We begin with a nanobody resting against a mostly helical surface of its target, the lysozyme inhibitor LprI N-terminal domain-containing protein from Nitratifractor. Every structure and binding effect here is a model's prediction, with no experiment behind it.

The target: MKIFPRFIAGVFLSTALWAMPSDYCPQPPWCSTDWSLLSPGERTVCSDEILSIEDNLLSSIYRHLQFYPSIDVDALRLEEKAWLRRRNRIADRDELMLFYLERIRVLAERLARARRMR

The starting nanobody: QVQLQESGGGLVQPGGSLRLSCAASGRIDSIYSMSWFRQAPGKEREFVAVALVFGGYTFYADSVQGRFTVSRDDAKNTVYLQMNSLKPEDTAVYYCAILERLSVRRFRLYWGQGTQVTVSS

Here is the predicted structure of the unmutated complex.
Amino acid sequence: MKIFPRFIAGVFLSTALWAMPSDYCPQPPWCSTDWSLLSPGERTVCSDEILSIEDNLLSSIYRHLQFYPSIDVDALRLEEKAWLRRRNRIADRDELMLFYLERIRVLAERLARARRMR
Amino acid sequence: QVQLQESGGGLVQPGGSLRLSCAASGRIDSIYSMSWFRQAPGKEREFVAVALVFGGYTFYADSVQGRFTVSRDDAKNTVYLQMNSLKPEDTAVYYCAILERLSVRRFRLYWGQGTQVTVSS
């Protein structure tokens, strides 16, 4: 399975001078998909170690929220789909970083509230 | 240059427990999160657990939820992973990662060098 197709492709031949993170990169599982199927935001996440870690964190918070009775899971899923559509259009790494951090903050606070209600 | 070093790995029987530690060789001033990842032979590195500094929140991969606990010792600047009810599928090299927040949107990522955990009868 392809882990870092853009690092293996001939387009990136000269990137050997950079640290090649292929053995240790914590990419989200969906980064192994054919690159032609990835949106600009998805490509940016897959190419950045920090964004990849933040995506794993966000996914974990999102999954935890769905187990609390006080959470309207259908509403949460619609919010997440809308957030992902916006995320997918953000190619700029720095802009995407702030977009992820704000979402993590929002969902983590909701989780804390849900825990207090039980 | 700050380096992270995991310790506490080893060989353990199924159902056993291990406690991993991750210590930094120097000061990391503004930690955003401390995470654990693992990589089994022939597999991609996968998320295990994370502790957020803000709010003290912790999160786990589904495969370890209820068995593993991540915690911090602020006095020692150390993060721990308590692993209980270990299974053969938990066999992997375990890595810690610390995400330092340098500014509103700038971060620095530190990786440990890994510690082997082997669960076998």

Numbering is sequential along each chain, with no antibody scheme. The binder's CDR1 reaches the target's Leu101, CDR2 covers the target's Leu57, Ile61, Ala108 and Ala112, and CDR3 lies over its Ile50, Ile53 and Met97. The framework joins in: binder Phe37 and Trp111 meet target Pro26, and binder Asp62 forms a salt bridge with target Arg63. Each variant is built on the running best, initially this design.

We first put methionine in place of Val50, isoleucine in place of Leu52 and isoleucine in place of Tyr57. On the target, the valine touches Leu57, the leucine grazes Leu57 and Ile104, and the tyrosine meets Ala112. This variant is predicted to bind worse. Its placement is uncertain, and we cannot separate the three effects.

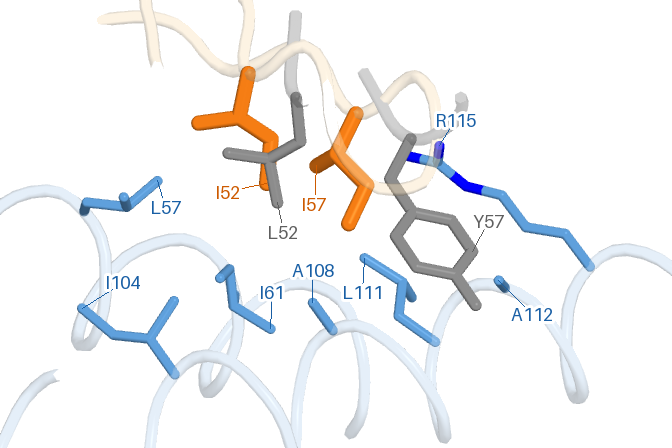
Isoleucines in place of Tyr57 and Leu52 near target Leu57, Ile104 and Ala112, with old side chains gray, new ones orange and target residues blue. The close-ups each come from a single predicted structure, whose polar contacts are dashed; the discussion ignores those that don't recur across predictions.

Next comes arginine in place of Phe59, a CDR2 ring lying against the target's Ser60, Ile61, His64 and Leu111. Compared with the running best, it produces much looser predicted binding. No reliable pose emerges, but a charge plausibly suits this partly greasy patch poorly.

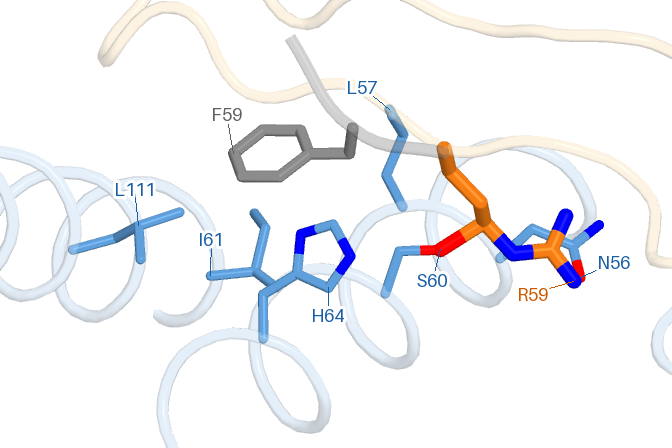
Arginine in place of Phe59, beside target Ser60, Ile61, His64 and Leu111.

Now take phenylalanine in place of Tyr32, the CDR1 contact with target Leu101. The mutation is expected to impair binding severely. The model cannot settle on an arrangement; the missing hydroxyl may matter, although the tyrosine shows no hydrogen bond to the target.

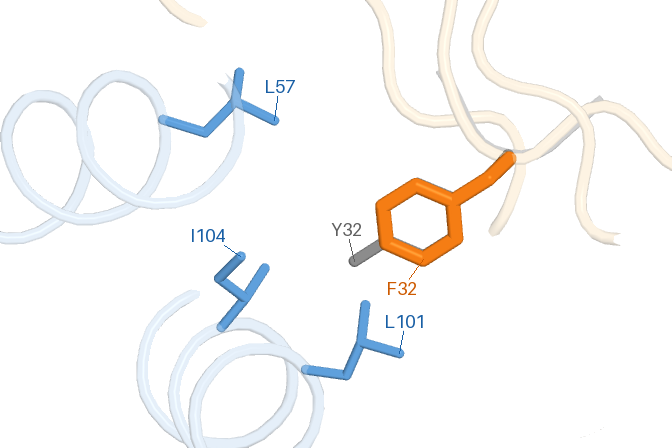
Phenylalanine in place of Tyr32, near target Leu57, Leu101 and Ile104.

Back at the target's Ile61 and His64, we try methionine in place of Phe59. In the model, this variant performs worse than the running best. Its contacts are unresolved, but hydrophobicity alone seems insufficient: the flat ring may count too.

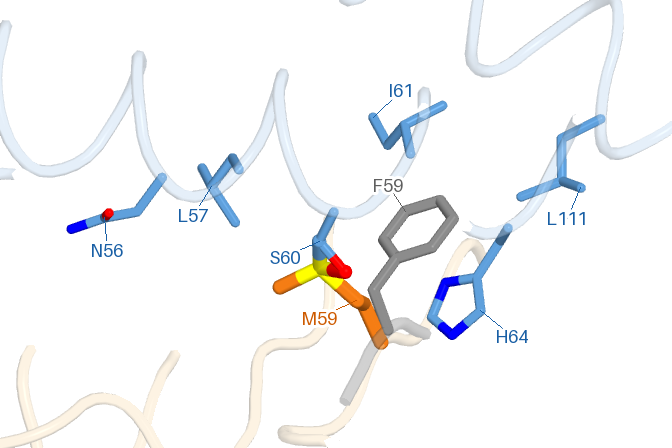
Methionine in place of Phe59, beside target Ile61, His64 and Leu111.

Phenylalanine in place of Tyr32 now comes with glutamate in place of Phe107 and serine in place of Leu109. Between them, the original residues cover the target's Glu49, Ile50, Ile53, Met97 and Leu101. The substitutions reduce predicted affinity. Without a dependable pose, we can only suspect that polar groups cover this largely nonpolar surface badly.

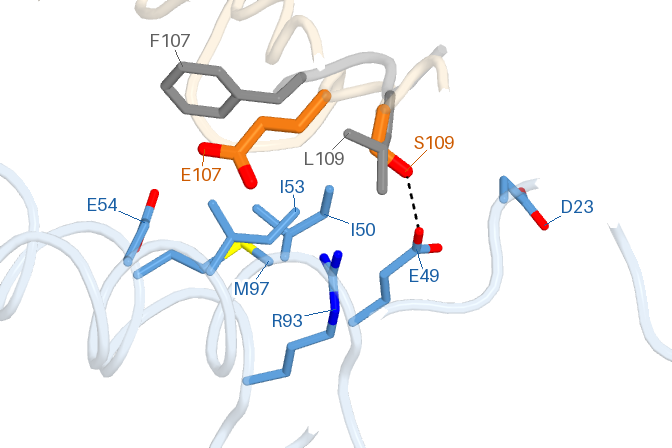
Glutamate in place of Phe107 and serine in place of Leu109, near target Glu49, Ile50 and Met97.

Consider alanine in place of Val50, lysine in place of Leu52 and arginine in place of Phe107. The first two positions face target Leu57, the third target Ile50, Met97 and Leu101. This variant binds far worse, by prediction. Its position is unclear, though two new charges facing hydrophobic residues are a plausible cause.

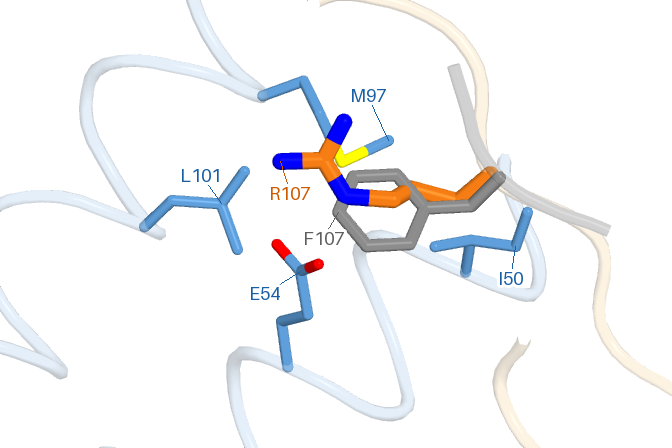
Arginine in place of Phe107, overlaid on the earlier pose near target Ile50, Met97 and Leu101.

What about tyrosine in place of Leu109, which sits in CDR3 against the target's Glu49, Ile50 and Ile53? It produces looser modelled binding than the running best. We get no trustworthy contacts; perhaps the ring is too bulky here.

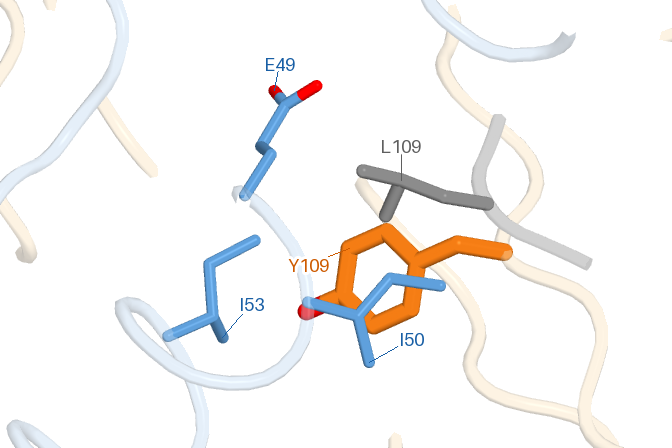
Tyrosine in place of Leu109, beside target Glu49, Ile50 and Ile53.

In CDR1, we try asparagine in place of Ser30, which has no lasting contact with the target. The mutation is predicted to improve binding. The asparagine has none either, but elsewhere binder Tyr60 gains a backbone hydrogen bond to target Ser60, so the effect is presumably indirect. We carry Asn30 forward.

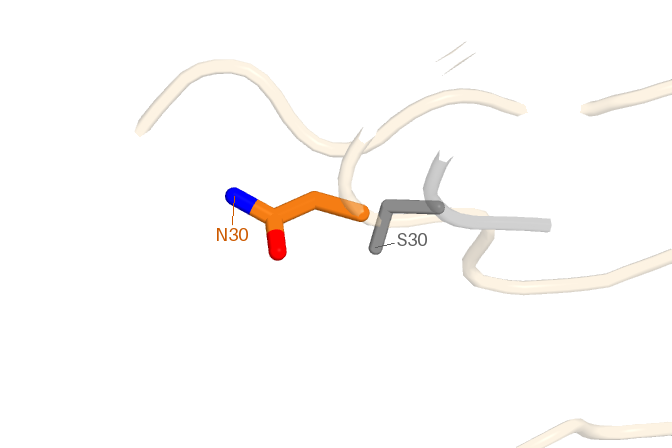
Asparagine in place of Ser30, with no target residue close enough to draw.

Next is tryptophan in place of Thr58, a CDR2 residue with a backbone hydrogen bond to target Arg115. The variant is computed to perform worse than the running best. That bond survives, but the one from binder Tyr60 to target Ser60 disappears, which may account for the decline.

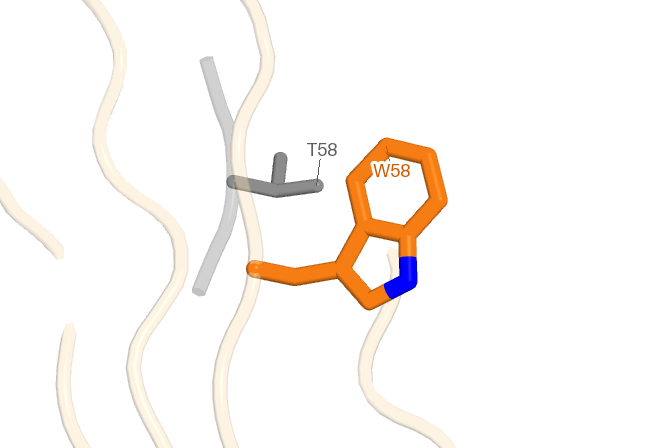
Tryptophan in place of Thr58, with no target residue within drawing range.

Now we combine threonine in place of Phe54, valine in place of Tyr57 and serine in place of Arg106. The phenylalanine currently touches target Arg105, the tyrosine target Ala108 and Ala112, and the arginine nothing consistently. These substitutions sharply reduce predicted affinity. Valine keeps both alanines, while threonine and serine find no stable partner. Binder Tyr60 loses its hydrogen bond, and binder Arg105 leaves target Asp94. Removing the Phe54 ring may contribute, but it is not tested alone.

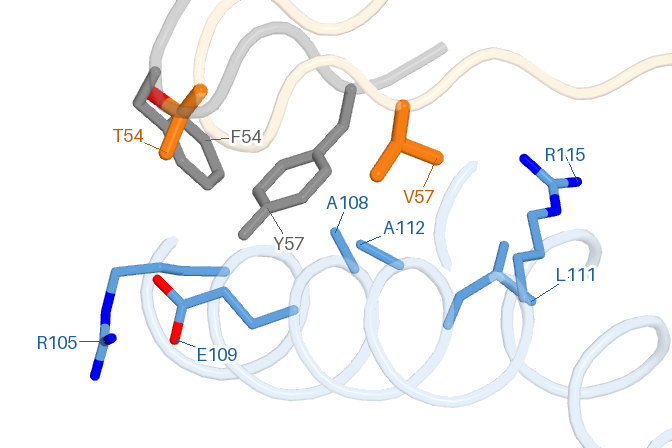
Valine in place of Tyr57 and threonine in place of Phe54, near target Arg105, Ala108 and Ala112.

Take phenylalanine in place of Tyr32, histidine in place of Tyr57 and glutamate in place of Phe59. The original rings cover the target's Leu57, Ile61, Leu101, Ala108, Leu111 and Ala112. This variant is expected to bind far worse. It cannot be placed reliably, but the result fits the earlier single mutations at binder positions 32 and 59.

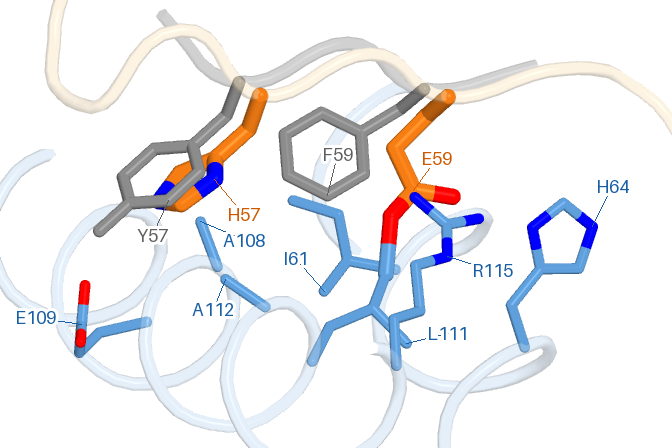
Glutamate in place of Phe59 and histidine in place of Tyr57, near target Ile61, Leu111 and Ala112.

Then come tyrosine in place of Phe54, threonine in place of Arg101 and tyrosine in place of Phe107. On the target, the first position meets Arg105, the second brushes Leu101, and the third covers Ile50, Met97 and Leu101. Together they produce much looser predicted binding. The geometry is uncertain; burying a new hydroxyl could be part of the cost.

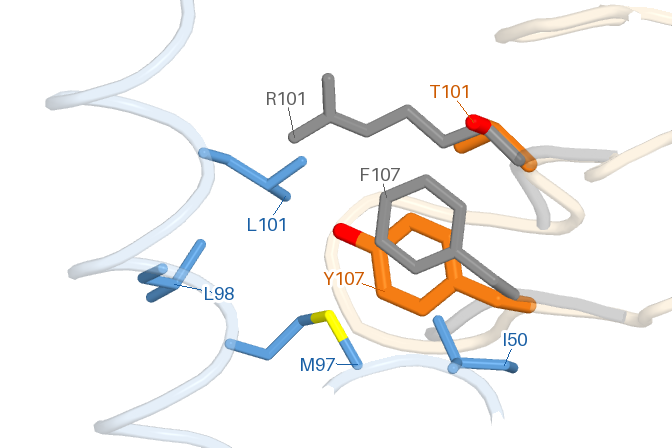
Tyrosine in place of Phe107 and threonine in place of Arg101, overlaid on the earlier pose near target Ile50 and Leu101.

We return to the CDR1 contact with target Leu101, with tryptophan in place of Tyr32. The mutation impairs modelled binding. The larger ring still lies on that leucine, so the contacts do not explain the loss.

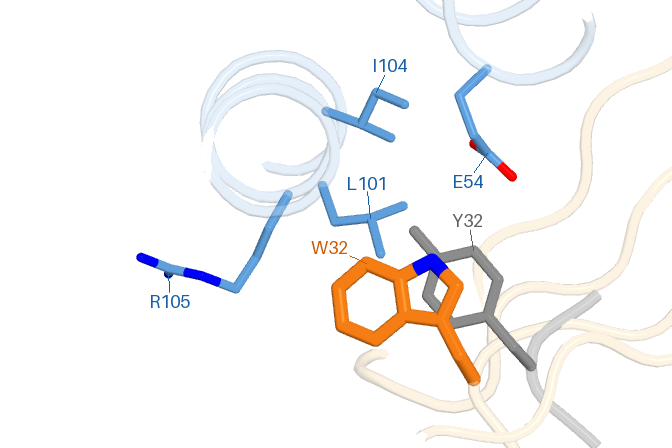
Tryptophan in place of Tyr32, near target Glu54, Leu101 and Ile104.

Next we have proline in place of Tyr32, asparagine in place of Leu52 and asparagine in place of Arg106. The tyrosine touches target Leu101 and the leucine target Leu57, while the arginine has no regular partner. This variant is predicted to perform far worse than the running best. No clear pose results; stripping cover from two target leucines may be responsible.

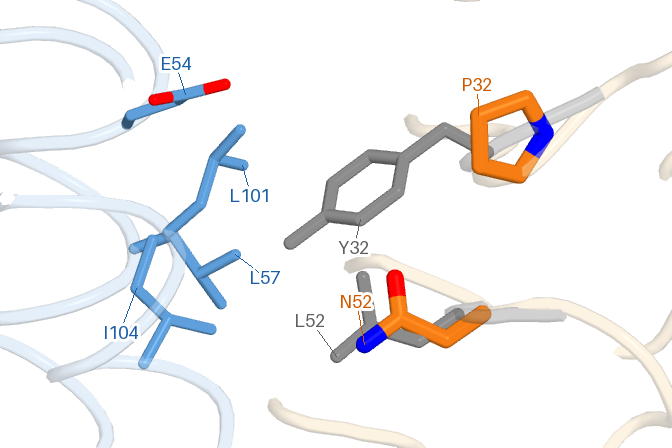
Asparagine in place of Leu52 and proline in place of Tyr32, overlaid on the earlier pose near target Leu57 and Leu101.

Now consider leucine in place of Phe107, the CDR3 ring on the target's Ile50, Met97 and Leu101. The substitution greatly enhances predicted affinity. Leucine keeps target Ile50 and Leu101 and gives up Met97, while target His64 switches its hydrogen bond from binder Gln65 to Asp62. A smaller, branched hydrophobe may let the loop settle more comfortably. Leu107 joins Asn30 in the running best.

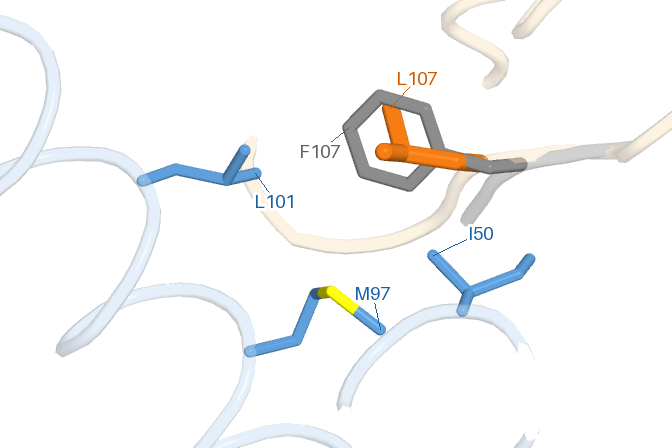
Leucine in place of Phe107, beside target Ile50, Met97 and Leu101.

Staying in CDR3, we try proline in place of Val104, phenylalanine in place of Leu107 and lysine in place of Arg108. The leucine rests on target Ile50 and Leu101; the valine skims target Leu98 and Leu101, and the arginine skims target Ile50. The variant is computed to bind far worse. Phenylalanine meets target Met97 and Leu101 but misses Ile50, proline grazes only Leu98, and lysine loses touch. Binder Arg106 also loses a salt bridge it has by now formed with target Asp94. Undoing the leucine is a likely contributor.

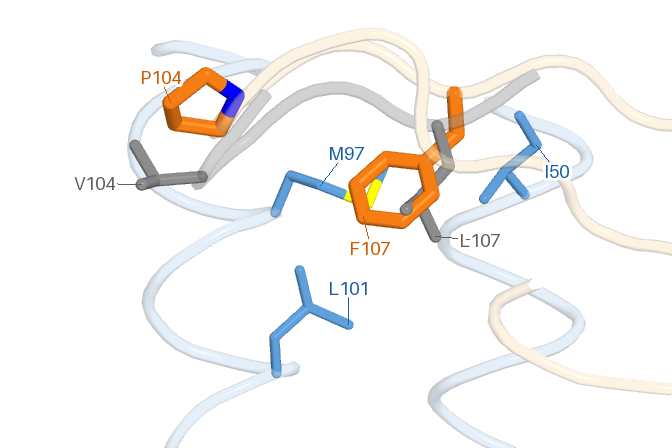
Phenylalanine in place of Leu107 and proline in place of Val104, near target Ile50, Met97 and Leu101.

Here are tryptophan in place of Tyr32, alanine in place of Val50 and valine in place of Tyr57. On the target, the first position touches Leu101, the second just reaches Leu57, and the third covers Ala108, Glu109 and Ala112. Compared with the running best, they produce tighter predicted binding. Trp32 hydrogen-bonds to target Glu54 and lies against Leu101 and Ile104, Ala50 still grazes target Leu57, and Val57 keeps both alanines. Framework Phe47 gains target Asn56, Leu57 and Ser60, while binder Phe59 leaves target Ala108 and Leu111, and binder Asp62 loses its bond to target His64. Tryptophan alone hurt an earlier design, so its value may depend on its companions, including Leu107. We keep all three mutations.

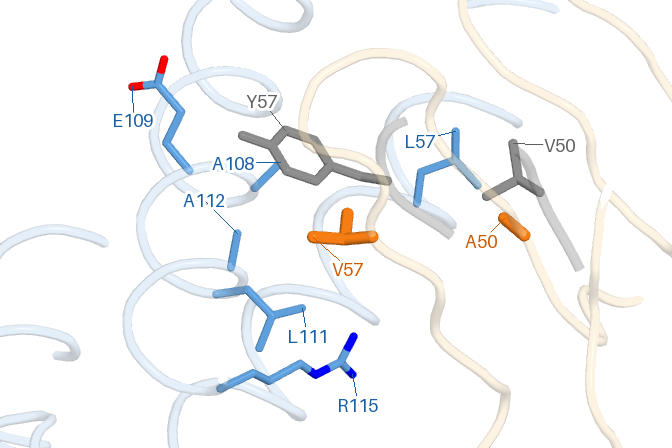
Valine in place of Tyr57 and alanine in place of Val50, near target Leu57, Ala108 and Ala112.

On this background we revisit tryptophan in place of Thr58, with its backbone bond to target Arg115. The mutation is predicted to make little difference to binding. The bond persists, presumably because it needs no particular side chain, and we retain threonine.

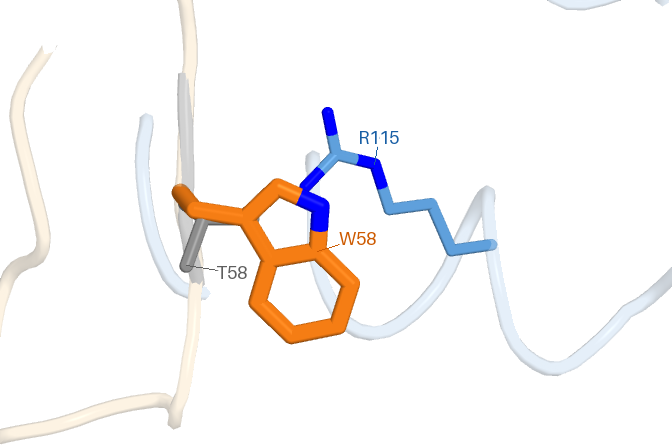
Tryptophan in place of Thr58, beside target Arg115.

The best design overall therefore carries Asn30, Trp32, Ala50, Val57 and Leu107, and is predicted to bind far better than the start, with a confidently modelled interface.

Its sequence: QVQLQESGGGLVQPGGSLRLSCAASGRIDNIWSMSWFRQAPGKEREFVAAALVFGGVTFYADSVQGRFTVSRDDAKNTVYLQMNSLKPEDTAVYYCAILERLSVRRLRLYWGQGTQVTVSS

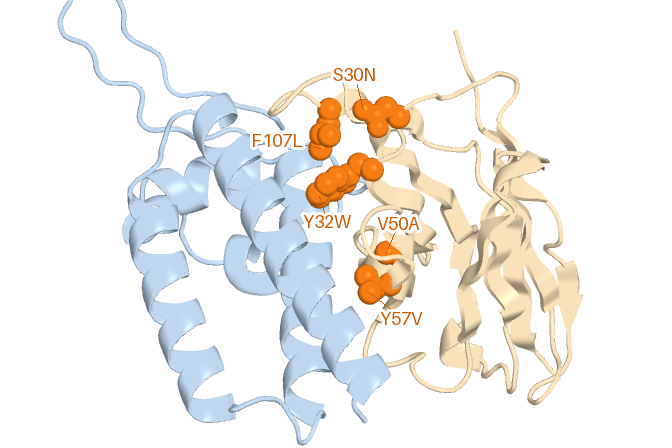
The final complex, with the target pale blue, the binder pale orange and side chains that differ from the start as orange spheres.

So what does this target want? The predictions favor well-fitted hydrophobic cover. That means leucines at binder positions 107 and 109 over the target's Ile50, Ile53 and Leu101, and phenylalanine at 59 against its Ile61 and His64. At binder position 32 they favor a ring with a polar group: tyrosine, or tryptophan accompanied by Ala50, Val57 and Leu107. Valine at 57 appears sufficient for the target's two alanines, and Asn30 helps without steady contact.

Around that core, the modelled framework supplies packing through Phe37, Phe47 and Trp111, and polar links from Arg45 and Asp62 to the target's Tyr24 and Arg63, although no variant tests these. The predictions disfavor arginine or methionine at binder position 59, phenylalanine at 32 and tyrosine at 109, along with combinations that put charged or small polar side chains against the target's hydrophobic patches.